The binder, a nanobody, covers a patch of its target, a toxin, made up of strands, their adjoining loops and a helix near the end of the chain. Every structure and binding effect here is a model's prediction, and none comes from an experiment.

Target sequence: MIKFEFDENKSRSNLEKHGIDFHTAQGLWNDSDLIEIPANTSDEPRYLVVGLLNGKHWSGVITYRGTNIRIISVRRSRKAEVSLYESA

Starting nanobody: QVQLVESGGGLVQAGGSLRLSCAASGRTSSINATAWFRQAPGKEREFVAAVFRGGAAVYADSVKGRFTISRDNAKNTVFLQMNSLKPEDTAVYYCAALLGSGRILPPGYMDYWGQGTQVTVSS

The predicted pose of the binder on its target:
């Protein structure tokens, strides 16, 4: 079972700003076509995920804490990210 | 049961080019992505580039515009063309394969690894 962690205040802020909170965003990991690629980082490793949830493509920035997934931000996928998701 | 063998490493002057090959054998139809990672002395293994079964390619920012990943399906071989090489590109380069339907590229998710090939870029 995948375990998630995140800052509740950031989750609420993300809902207001981007239309999705981090509780709902966990549904991205039910997408069997989810992509996860390394992202730019200057300190701890971060990863970009791109997936389909409720008929929309969402892009998330995550990091790992042990085997837990820490969700940092989630937003609607950009055109290039959707293209990557569809052409992989 | 997939085996990966890298080749094409060597010594090159800064600004030069090398082409790495990753030859796959065994159950190669199961490969969903092939990736290159590199590890410099005293550093952790870092992602360089990957190509998915569908043809999409992904690059680390540090190599975009200089490196090109490609695949020859007839030979079950993935190439990394490395142009405009810098001393910072000095590392052991590893080929890795991700099987099944997986599209998750962090190194802990890779199913098979090659033995590595040394690339040394002199200034």
């Amino acid at each position: 079972m995948i375990k998630f962690e995140f800052d509740e205040n950031k989750s609420r802020s993300n809902l207001e700003k981007h239309g999705i909170d981090f509780h709902t965003a966990q549904g991205l990991w039910n997408d069997s076509d989810l992509i996860e690629i390394p992202a730019n980082t200057s300190d701890e490793p971060r990863y970009l995920v791109v997936g389909l949830l409720n008929g929309k493509h969402w892009s998330g920035v995550i990091t790992y804490r042990g085997t837990n997934i820490r969700i940092i931000s989630v937003r609607r996928s950009r055109k290039a990210e959707v293209s990557l998701y569809e052409s992989a | 049961q997939v085996q990966l063998v890298e080749s094409g490493g060597g010594l090159v002057q800064a600004g030069g080019s090398l082409r790495l090959s990753c030859a796959a054998s065994g159950r190669t139809s199961s490969i969903n992505a092939t990736a290159w990672f590199r590890q410099a002395p005293g550093k952790e293994r870092e992602f360089v580039a990957a190509v998915f079964r569908g043809g999409a390619a992904v690059y680390a920012d540090s190599v975009k515009g200089r490196f090109t990943i490609s695949r020859d399906n007839a030979k079950n071989t993935v190439f990394l063309q490395m142009n405009s090489l810098k001393p910072e590109d000095t590392a052991v380069y590893y080929c890795a394969a991700l099987l099944g339907s997986g599209r998750i590229l962090p190194p802990g998710y890779m199913d098979y690894w090659g033995q590595g090939t040394q690339v040394t870029v002199s200034s």

Numbering is sequential along each chain, not by an antibody scheme. At the start, the binder's CDR3 pairs backbone to backbone with target strand residue E36, its CDR2 lies against target I37, L84, S87 and A88, and its framework meets target P38 and N40. Each round makes substitutions in the parent, the best design so far.

## Round 1

With G54K/V58Q/L105F/Y109P introduced, predicted affinity for the target falls sharply. In the parent, V58 and L105 both rest on target I37, Y109 hydrogen bonds to target Y64, and G54 grazes the chain's end. The variant cannot be placed reliably, so no single substitution can be blamed. The parent stays.

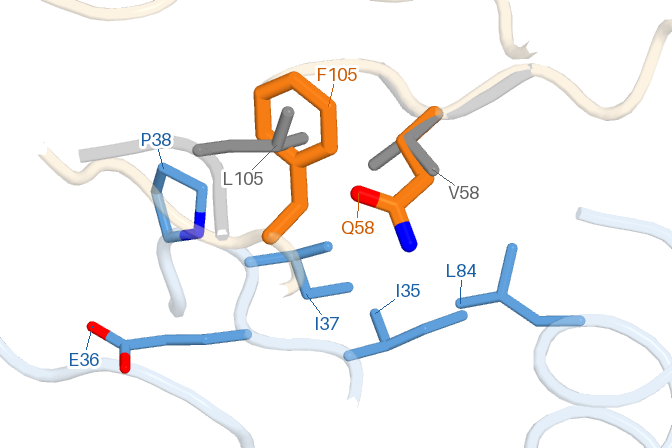
L105F and V58Q laid onto the parent's pose near target I35, E36, I37, P38 and L84, with old side chains gray, new ones orange and target residues blue. In every panel, a dashed line is a polar contact in that particular model; the description keeps to bonds found in a majority of the models.

## Round 2

With G54P in place, the target is predicted to be engaged less well than by the parent. Glycine only brushes target S87 and A88, whereas proline sits against A88. The added contact does not explain the loss, though proline may restrict the CDR2 backbone awkwardly. G54 is retained.

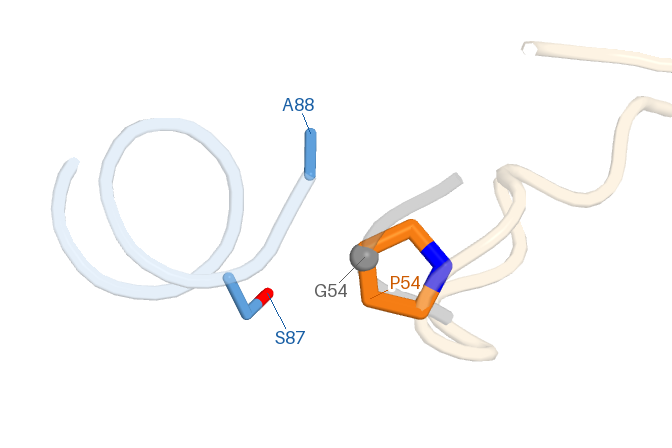
G54P beside target S87 and A88.

## Round 3

I104S is computed to be strongly favorable for binding. Isoleucine presses against target E36, while serine hardly reaches it. Binder R103 gains contact with target A88 but loses its salt bridge to target D33, and binder D61 loses its hydrogen bond to target N40. These shifts do not account for so large a gain; possibly a small polar group suits the charged glutamate better than a bulky hydrocarbon. The variant becomes the parent.

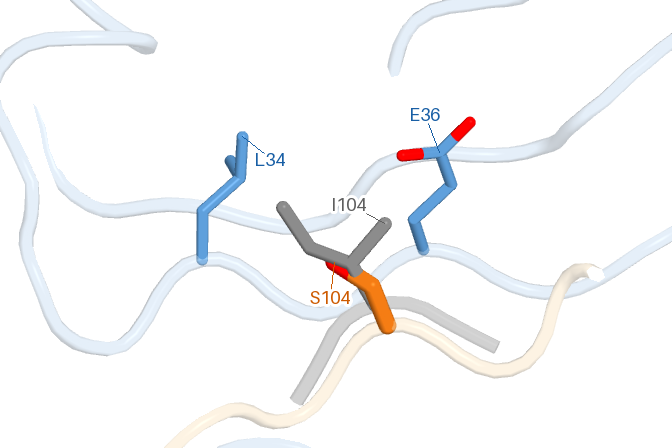
I104S beside target L34 and E36.

## Round 4

V58T gives a binder predicted to be tighter than the parent. Threonine has valine's branched shape and keeps its contacts with target I37 and L84. Binder F47 now also reaches target I37, and binder A56 settles against target A88, so the benefit may lie in how the neighbors sit. V58T is carried forward.

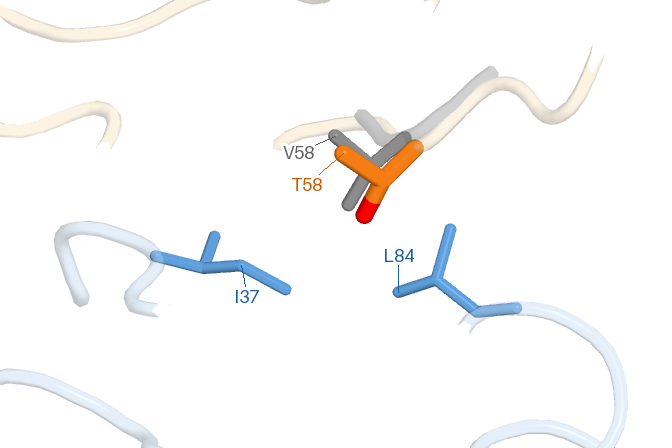
V58T with target I37 and L84.

## Round 5

On introducing F52L/T58S/P106G/Y109L, modelled affinity drops steeply. The parent's F52 and T58 share target L84, P106 lies on target E36 and Y47, and Y109 skims target Y64. Every replacement is smaller, which may strip away too much packing, but there is no dependable pose to confirm it. The set is discarded.

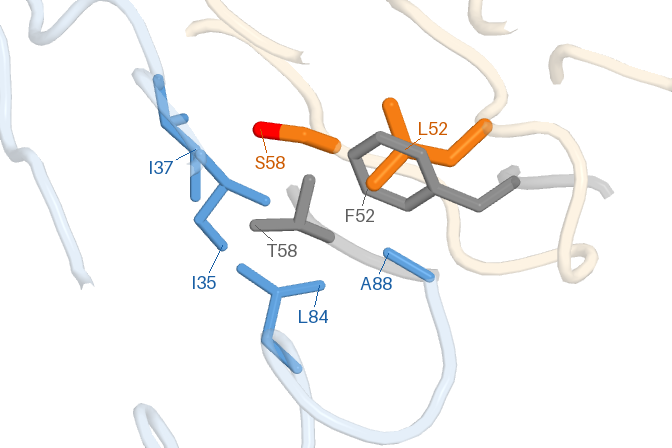
F52L and T58S with target I35, I37, L84 and A88.

## Round 6

With P106Y in place, predicted engagement is about as good as the parent's. Proline touches target E36 and Y47; tyrosine instead lies against the aromatic target residues Y47 and Y64. Binder S104 gains a hydrogen bond to target E36, while binder A56 loses its backbone bond to target S87. Gains and losses appear to cancel, and the parent stays.

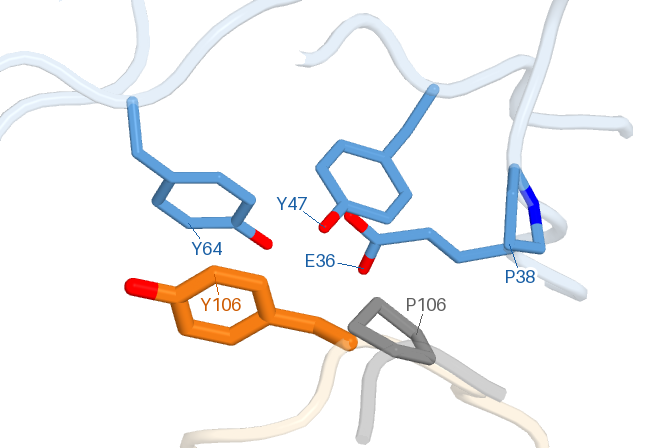
P106Y among target E36, P38, Y47 and Y64.

## Round 7

G54S is predicted to be roughly neutral for binding. Where glycine makes glancing contact, serine hydrogen bonds to the backbone of target S87. Binder A56 loses its own backbone bond to that residue, so this looks like an exchange of partners. It is not adopted.

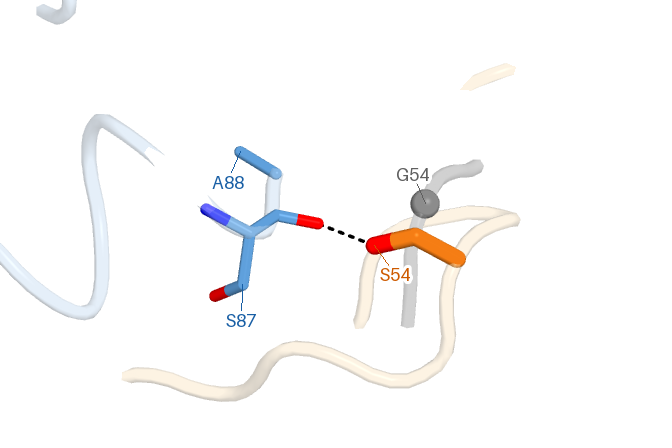
G54S next to target S87 and A88.

## Round 8

L105I yields a binder expected to be about as tight as the parent. Isoleucine preserves the backbone bond to target E36 and the packing against target I37, and adds target P38, while binder T58 slips off target L84. Either aliphatic shape seems to suit this nonpolar spot. L105 remains.

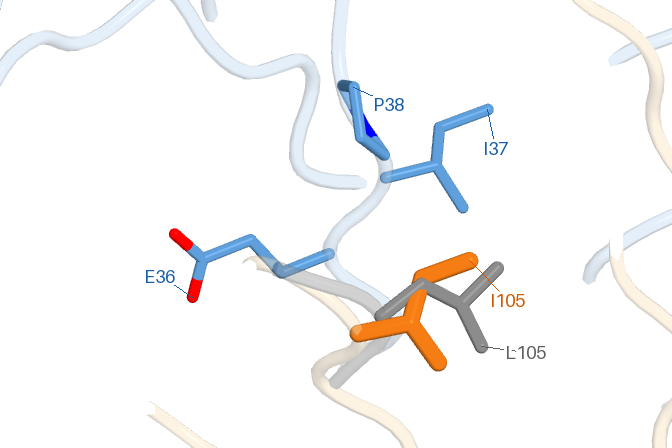
L105I along target E36, I37 and P38.

## Round 9

With G54A/G55E/S104D/L105S introduced, computed affinity falls a long way. The parent's G54, G55 and S104 touch the target only lightly, but L105 covers target I37. Serine would give up that cover, and D104 would bring a negative charge near target E36. Both are conjectures, since no convincing complex emerges. The parent is unchanged.

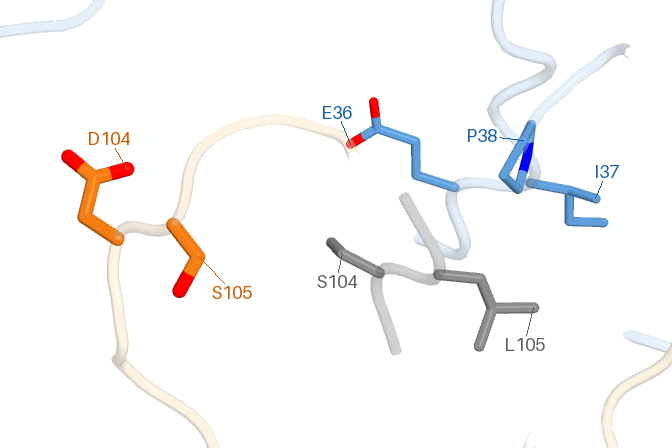
L105S and S104D laid onto the parent's pose near target E36, I37 and P38.

## Round 10

With T58S in place, the target is engaged less well in the model. Serine lacks threonine's methyl group, leaves target L84 and only grazes target I37. The contacts that binder F47 and A56 gained in round 4 also disappear. A branched side chain seems needed to fill this space, so T58 stays.

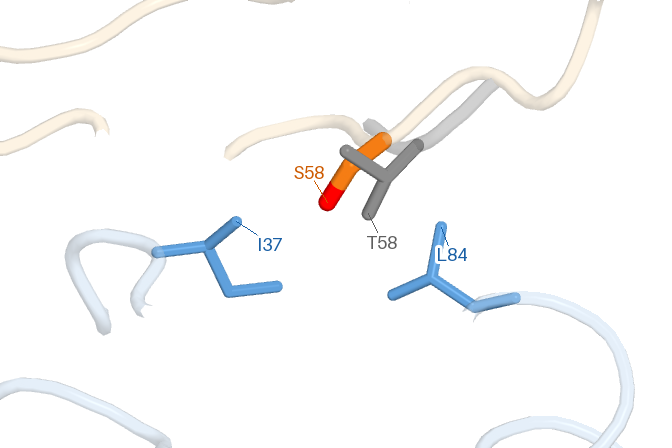
T58S with target I37 and L84.

## Round 11

R103L is unfavorable for predicted binding. Leucine keeps the packing against target D33 and I35 and the backbone bond to target E36. It loses arginine's hydrogen bonds to the backbone of target D33 and Y85, along with the contact to target A88, perhaps because it is too short. R103 is retained.

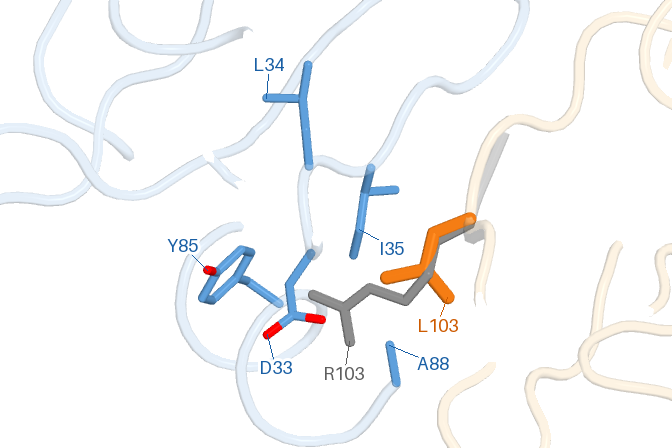
R103L among target D33, L34, I35, Y85 and A88.

## Round 12

G54P/A56D/A57V/S104R produces a binder predicted to be far looser than the parent. The parent's A56 nestles against target S87 and A88, while G54, A57 and S104 make only faint contact. G54P is already unfavorable alone, but with no trustworthy pose its share cannot be separated from the rest. None is kept.

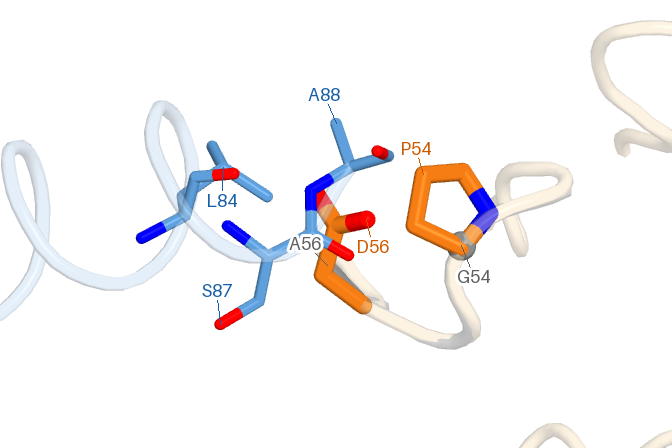
A56D and G54P laid onto the parent's pose near target L84, S87 and A88.

## Round 13

With S104P introduced, predicted affinity drops sharply. Serine scarcely touches target E36, yet the proline variant finds no reliable placement. Position 104 lies between binder R103 and L105, both backbone bonded to target E36, so proline plausibly distorts this pairing. S104 stays.

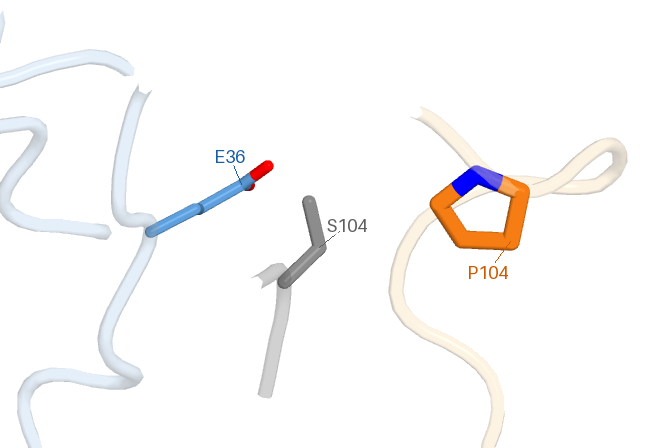
S104P laid onto the parent's pose beside target E36.

## Round 14

With P106N in place, modelled engagement roughly matches the parent's. Asparagine gives up proline's contact with target E36 but stays against target Y47 and hydrogen bonds to it. In CDR2, backbone bonding to target S87 passes from A56 to G54. Position 106 seems to accept varied chemistry, and the parent stands.

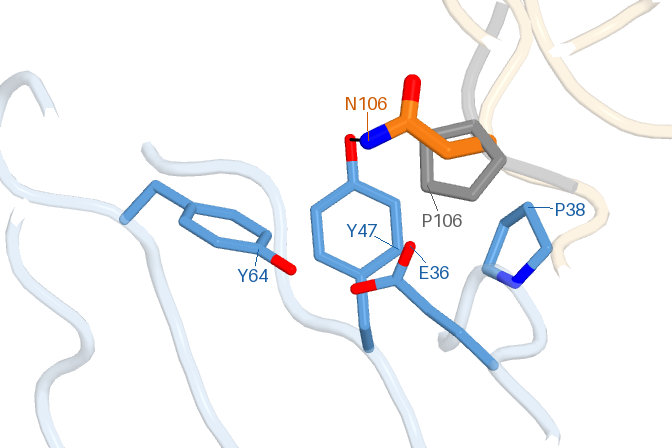
P106N among target E36, P38, Y47 and Y64.

## Round 15

T58V/P106Y/Y109R/M110L is predicted to be favorable for binding. V58 keeps threonine's contacts with target I37 and L84, and Y106 trades target E36 for Y64 while staying on Y47. R109 hydrogen bonds to target Y64, which the old tyrosine only skimmed, and position 110 has no lasting contact before or after. Binder F52 shifts from target L84 toward I35 and I37.

P106Y alone is neutral on this parent and T58V undoes an earlier gain, so R109 is a tempting explanation, but no variant isolates it. The whole set passes into the new parent.

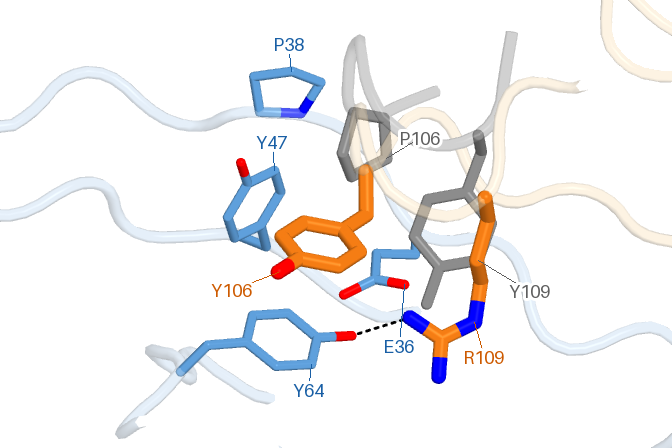
P106Y and Y109R with target E36, P38, Y47 and Y64.

## Round 16

G54Q/S104T/L105Q/Y106T gives a binder expected to be much looser than the parent. In the parent, S104 hydrogen bonds to target E36, L105 covers target I37 and P38, and Y106 lies on target Y47 and Y64, with G54 at the margin. Polar Q105 and smaller T106 could weaken that packing, but the pose is too uncertain to tell. The set is dropped.

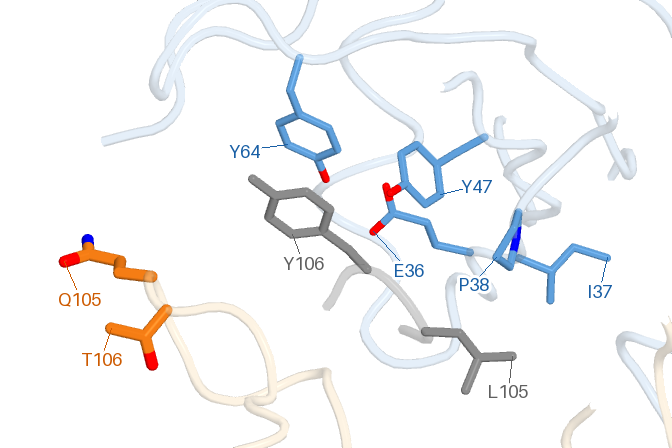
L105Q and Y106T laid onto the parent's pose near target E36, I37, P38, Y47 and Y64.

## Round 17

With R103Y introduced, predicted affinity holds about steady. Tyrosine loses arginine's bonds to the backbone of target D33 and Y85 but, unlike leucine, still reaches target A88. New backbone bonds join it to target L34, and binder G102 to target S32. Reach and extended pairing may make up for the loss. R103 stays.

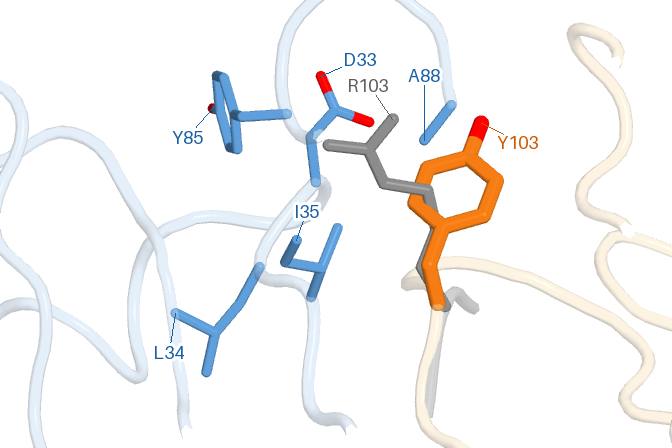
R103Y among target D33, L34, I35, Y85 and A88.

## The resulting design

The best design is the one from round 15, which differs from the start by I104S/P106Y/Y109R/M110L, with position 58 back at valine. It is predicted to bind far better than the starting nanobody, and its interface is modelled with confidence.

Final sequence: QVQLVESGGGLVQAGGSLRLSCAASGRTSSINATAWFRQAPGKEREFVAAVFRGGAAVYADSVKGRFTISRDNAKNTVFLQMNSLKPEDTAVYYCAALLGSGRSLYPGRLDYWGQGTQVTVSS

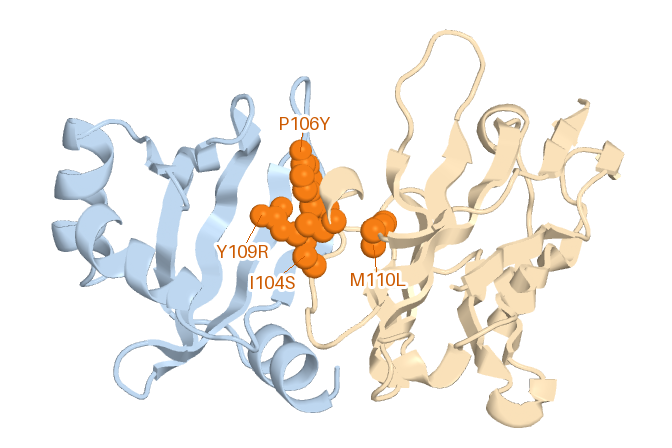
The whole final complex, with the target pale blue, the binder pale orange and side chains that differ from the start as orange spheres.

## What this target wants

The predictions favor a CDR3 that pairs with the backbone of target E36 through binder positions 103 and 105. Position 103 does best with a large side chain, arginine or tyrosine, spanning target D33, I35 and A88. Serine is preferred at 104, beside target E36, and leucine or isoleucine at 105, over target I37. Position 106 accepts proline, tyrosine or asparagine against target Y47. Arginine at 109 bonds to target Y64, though its benefit is seen only in combination.

Outside CDR3, the favored designs have branched valine or threonine at 58 against target I37 and L84, and glycine or serine at 54. They keep F52 and A56 by the target's chain end, and F47 and D61 at target P38 and N40, although none of these is tested alone.

The predictions argue against proline at 54 or 104, isoleucine at 104, leucine at 103 and serine at 58. Every set of substitutions that replaces L105 with an aromatic or polar residue also fares badly, without establishing that position as the cause.